# Editing an antibody Fv against Enterococcus Prp

The target was Prp, the ribosomal processing cysteine protease of Enterococcus.

Target sequence: MIKATFKKNDDYFSSITMNGHAQFSEKGTDIVCAGVSALFITIINELSGEVGVTNSENGQTISFEPTRKNAILLTTLLHGLESIEMQYPENVCVEVIE

Starting heavy chain (HC) and light chain (LC), each numbered sequentially: VH: DVQLQESGPSLVKPSQTLSLTCSVTGDSITSHLWSWIRKFPGNRLEYMGFVGYRGLAQYNPSLKSRISITRDTSKNQYYLDLNSVTTEDTATYYCANIFKDYWGQGTLVTVSA VL: DIVLTQSPATLSVTPGNSVSLSCRASQSVGNTLHWYQQKSHESPRLLIKYASESMSGIPSRFSGSGSGTDFTLSINSVETEDFGMYFCQQRKQLPFTFGGGTKLEIK

All structures and binding effects here are computational predictions, not measurements.

## HC CDR2 and the target helix

The first mutant changed Y to F at HC position 53, which was predicted to hurt binding badly. Y53 had rested against the target's helix residues E82, E85 and M86 and hydrogen-bonded to E85. With F, the complex could not be placed reliably. Phenylalanine keeps the ring but lacks the hydroxyl, so that polar group probably helped anchor the loop.

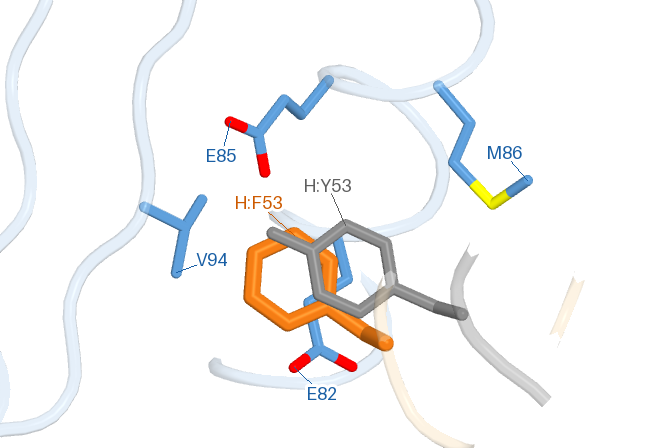
HC Y to F at position 53 near target E82, E85, M86 and V94, with the old side chain gray, the new one orange and target residues blue. Dashes in these pictures mark polar contacts in a single prediction; the discussion ignores those that don't recur across predictions.

For Q to D at HC position 58, the predicted result was a loss relative to the running best, still the starting design. Q58 had hydrogen-bonded to the backbone of target M86, whereas D58 made no lasting contact. Aspartate is shorter and cannot donate a hydrogen bond, which may explain the loss. Elsewhere, LC Y50 traded its bond to the backbone of target E90 for one to the side chain.

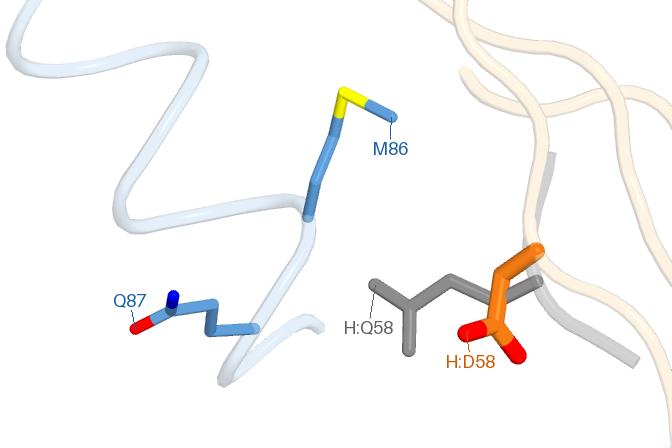
HC Q to D at position 58, with target M86 and Q87.

## LC CDR1 and the HC loops

When it came to S to V at LC position 28, predicted binding stayed about where it was. Neither residue in this CDR1 position engaged the target consistently, and the edit was not kept.

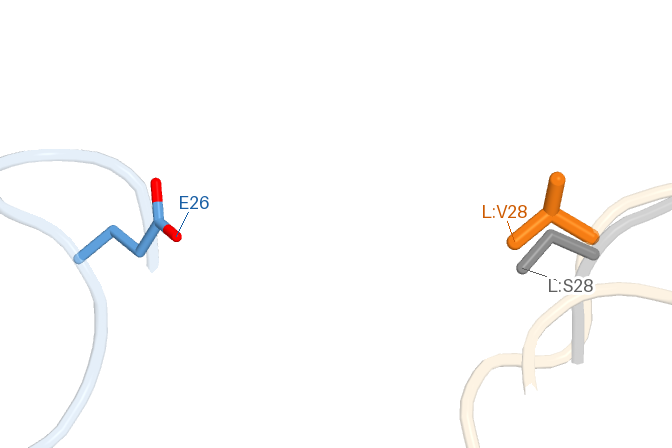
LC S to V at position 28, with target E26.

With three HC edits together, H to I at position 32, R to S at position 54 and I to K at position 98, the binder was predicted to bind more strongly. This mutant became the running best.

In CDR1, H32 had only grazed target V94 and E95, while I32 settled against E95. In CDR2, R54 gave up a salt bridge to target E82, but the small S54 fitted against H79 and hydrogen-bonded to E82 through both backbone and side chain. In CDR3, I98 had made no stable contact. K98 formed a salt bridge with target E85, lay against P89 and hydrogen-bonded to the backbones of P89 and V92, a natural role for a long side chain with a positive tip.

The pose shifted too. HC T30 met target E95 and I97, and HC S31 made a backbone-to-backbone hydrogen bond with V96 on the same strand. HC L33 left P89, and HC Y53 lost its packing against E82 and its bond to E85. The gain cannot be assigned to any one edit.

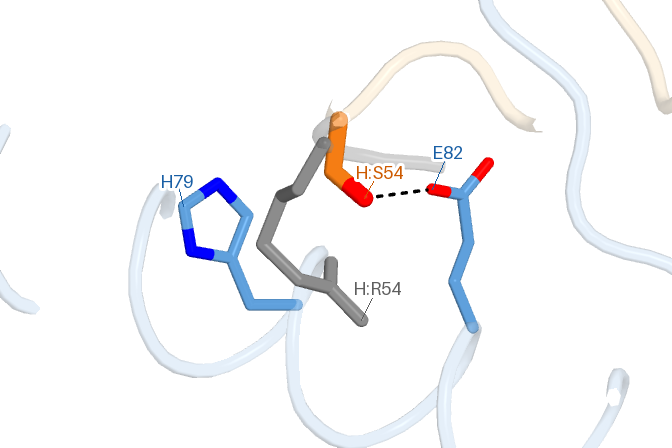
HC R to S at position 54, with target H79 and E82 and the old binder laid onto the new pose.

## LC CDR3 and target P89

The model said that F to Y at LC position 96 greatly weakened the interface. F96 had sat against P89, in the loop after the target helix, and the tyrosine mutant gave no dependable pose. The added hydroxyl may have lacked room or a polar partner.

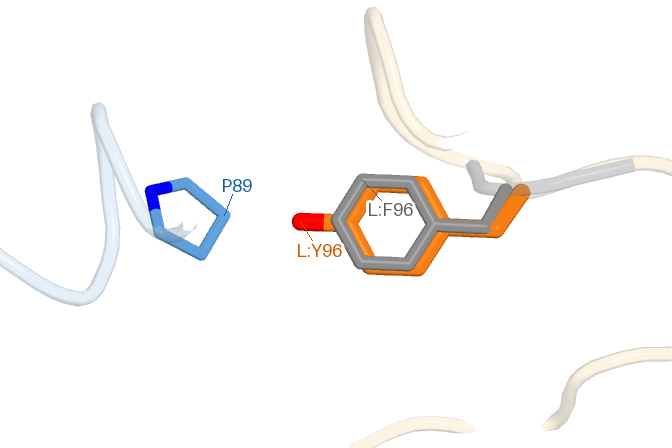
LC F to Y at position 96, with target P89 and the mutant laid onto the earlier design's pose.

F to I at LC position 96 disfavored binding in the prediction. I96 did not hold the contact with P89, although LC L94 picked one up. A shorter, branched side chain probably covered the proline less well than a flat aromatic ring.

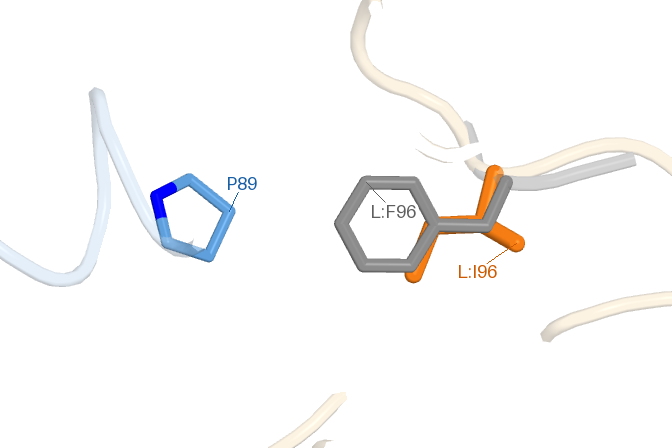
LC F to I at position 96, with target P89.

The F to M change at LC position 96 was also predicted to hurt binding. Methionine still reached P89, so the contacts alone did not explain the loss. F96 stayed.

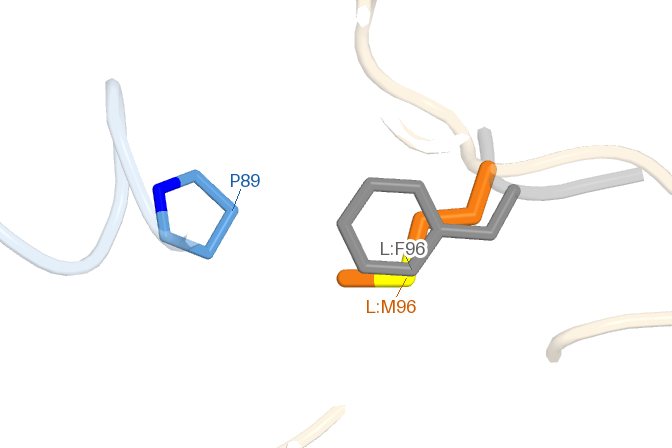
LC F to M at position 96, with target P89.

## Around the helix and the P89–E90 loop

For L to N at HC position 56, the computed result was a large loss relative to the running best. L56 had lain across target E82, S83 and M86, and with asparagine no reliable pose emerged. Leucine can cover methionine and the carbon portions of neighboring side chains, a job that probably suited a polar amide poorly.

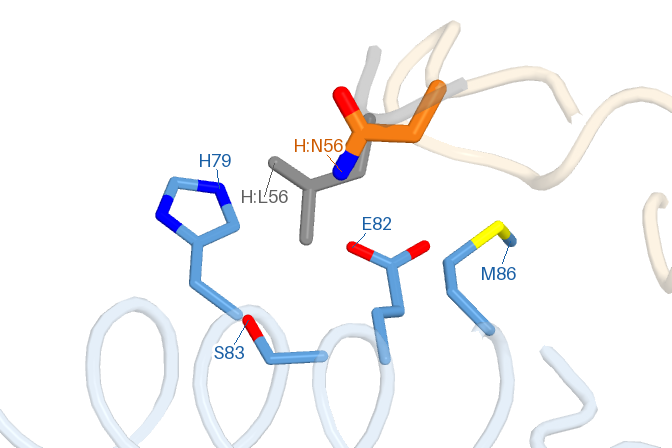
HC L to N at position 56, with target H79, E82, S83 and M86.

With T to I at LC position 32, predicted binding got better, and the edit was carried forward. T32 had no persistent contact, but I32 rested against target E90. Glutamate has a nonpolar stem beneath its charged tip, which the larger isoleucine may have covered.

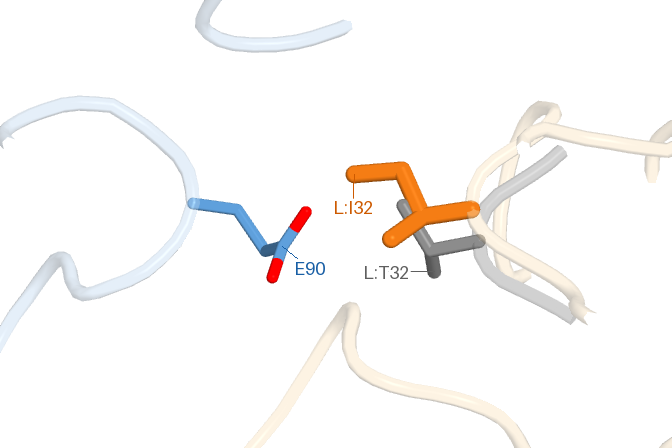
LC T to I at position 32, with target E90.

Edited from K to Y at HC position 100, the binder was expected to bind more strongly, and this became the new running best. Neither K100 nor Y100 held a contact with the target, so the contacts gave no explanation. An indirect effect on the shape of CDR3 was possible.

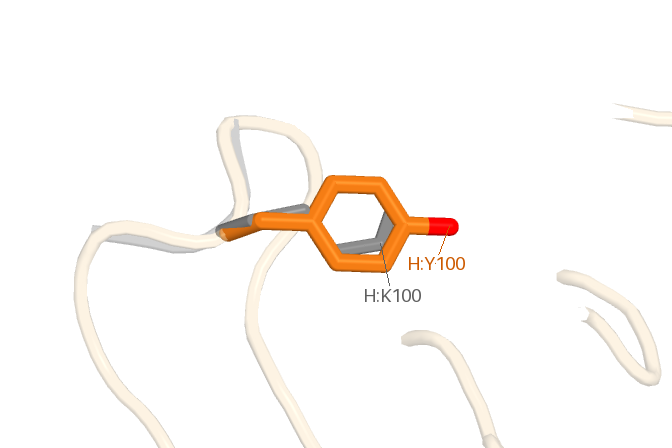
HC K to Y at position 100, with no target residue close enough to be drawn.

The model said that F to M at LC position 96, tried on this newer running best, left binding about level. M96 lost the steady contact with P89, yet the earlier penalty did not recur. The contacts did not explain this, though the cost of an edit can depend on the rest of the binder. F96 was retained.

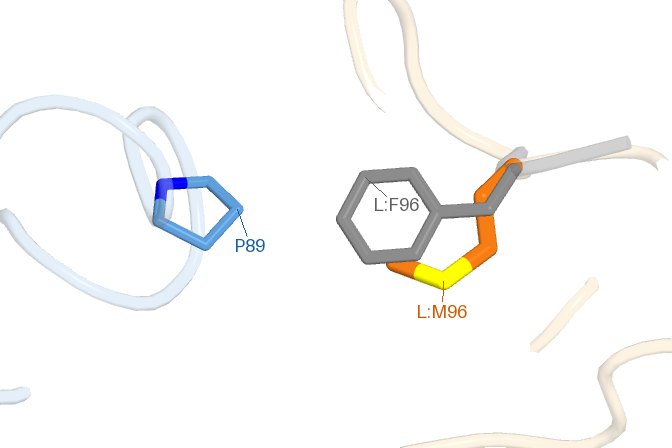
LC F to M at position 96, shown with target P89.

## The CDR1 loops, the target strand and E90

Together, T to H at HC position 30, S to F at HC position 31 and I to F at HC position 32 strongly disfavored predicted binding. The packing of T30 and I32 and the backbone bond from S31 gave way to glancing contacts along target C93 to V96. HC L56 also lost H79, S83 and M86. The rings may have been too bulky for the loop to lie close to the strand, though no edit was tested alone.

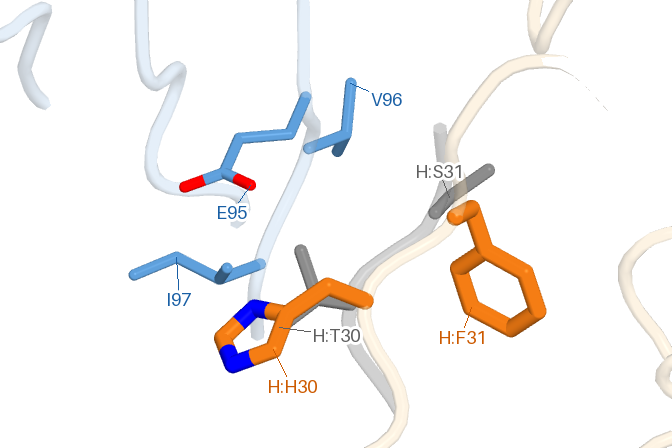
HC S to F at position 31 and T to H at position 30, with target E95, V96 and I97.

The I to Y change at LC position 32 was roughly neutral for predicted binding. Tyrosine lay against target E90 as isoleucine had, suggesting that either could supply enough nonpolar surface. I32 stayed.

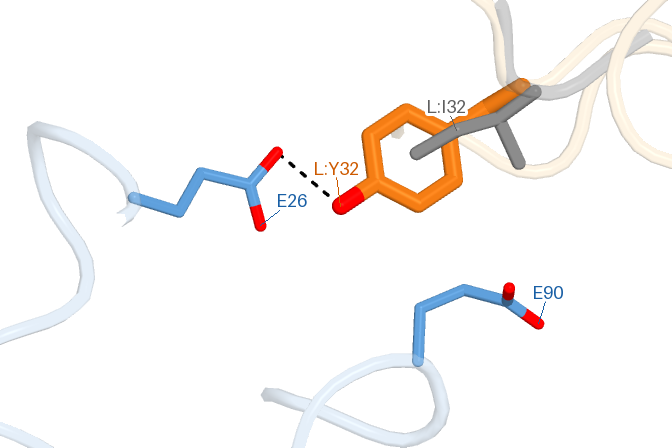
LC I to Y at position 32, with target E26 and E90.

For I to Q at LC position 32, the predicted result was a loss against the running best. Glutamine only brushed E90. Considering threonine, isoleucine and tyrosine as well, this position seemed to reward a broad nonpolar face more than length or hydrogen bonding.

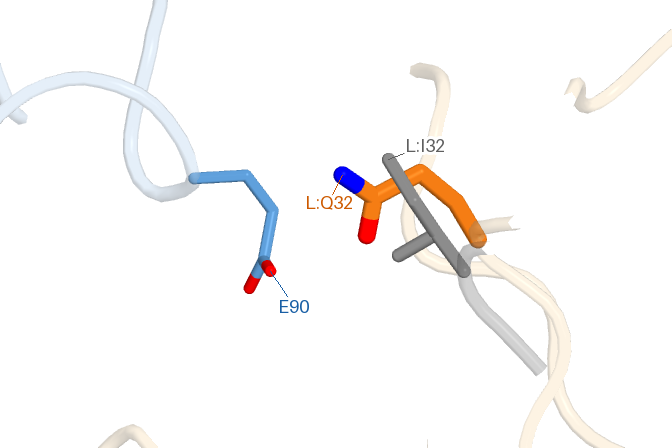
LC I to Q at position 32, with target E90.

## The HC loops along the helix

When it came to L to H at HC position 33, L to R at HC position 56 and F to P at HC position 99, combined, predicted binding got much worse. L33 had lain against target E85 and M86, while H33 met P89 instead. L56 had by now spanned H79, E82, S83 and M86. R56 kept M86 and hydrogen-bonded to S83 but lost the rest. P99 gave up the contacts F99 had made with target M1 and C93.

HC K98 also lost its salt bridge to E85 and its packing against P89, and HC S54 left H79. Removing so much hydrophobic surface probably loosened the whole fit, but the blame could not be divided among the edits.

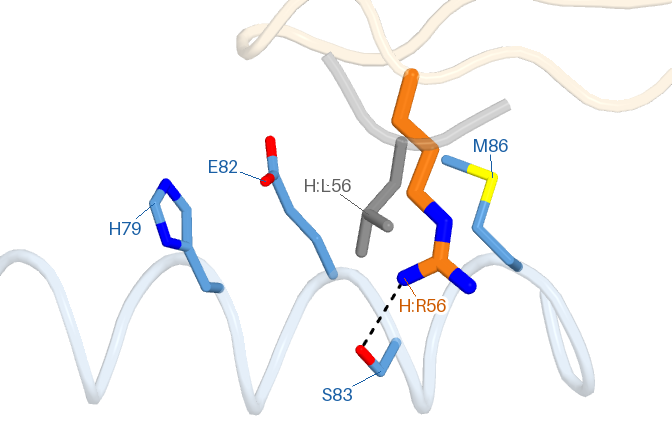
HC L to R at position 56, with target H79, E82, S83 and M86.

Edited from L to H at HC position 56, the binder was predicted to bind far less strongly. Histidine kept only M86 from the patch leucine had covered, and LC L94 lost target P89. As with asparagine, a more polar side chain seemed a poor match for this face of the helix.

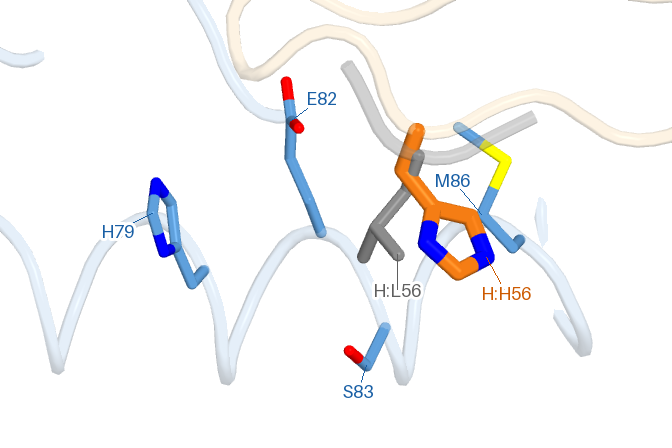
HC L to H at position 56, with target H79, E82, S83 and M86.

## What Prp wants from a binder

The best design overall carried I32, S54, K98 and Y100 on the HC and I32 on the LC. It was predicted to bind far better than the start, with a confidently modelled interface.

Final sequences: VH: DVQLQESGPSLVKPSQTLSLTCSVTGDSITSILWSWIRKFPGNRLEYMGFVGYSGLAQYNPSLKSRISITRDTSKNQYYLDLNSVTTEDTATYYCANKFYDYWGQGTLVTVSA VL: DIVLTQSPATLSVTPGNSVSLSCRASQSVGNILHWYQQKSHESPRLLIKYASESMSGIPSRFSGSGSGTDFTLSINSVETEDFGMYFCQQRKQLPFTFGGGTKLEIK

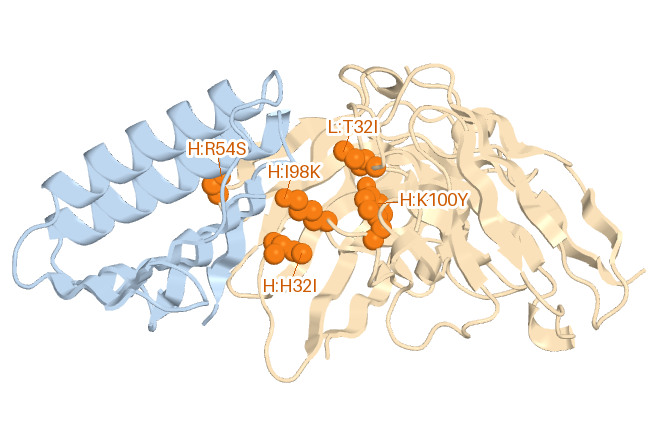
The final complex, with the target pale blue, the binder pale orange and side chains that differ from the start as orange spheres.

Along the target helix, the predictions favored leucine at HC 56, flanked by hydrogen-bonding residues. HC S54 bonded to E82, HC Q58 to the backbone of M86, and the positive HC K98 paired with E85. HC Y53, whose hydroxyl seemed important in the starting pose, ended up bonded to target K8 and resting against L78 and V96.

At the target's loop, they favored a nonpolar face against P89, best supplied at LC 96 by phenylalanine, with methionine matching it only in the later design. E90 suited isoleucine or tyrosine at LC 32, alongside a hydrogen bond from LC Y50 and a salt bridge from LC R91. At the strand, the compact HC T30, S31 and I32 fitted well, and HC F99 covered target C93 and M1. Tyrosine was preferred over lysine at HC 100 for reasons that remained unclear.

The predictions argued against polar replacements at HC 56, phenylalanine at HC 53, aspartate at HC 58, tyrosine or isoleucine at LC 96, glutamine at LC 32, and crowding HC 30 to 32 with rings.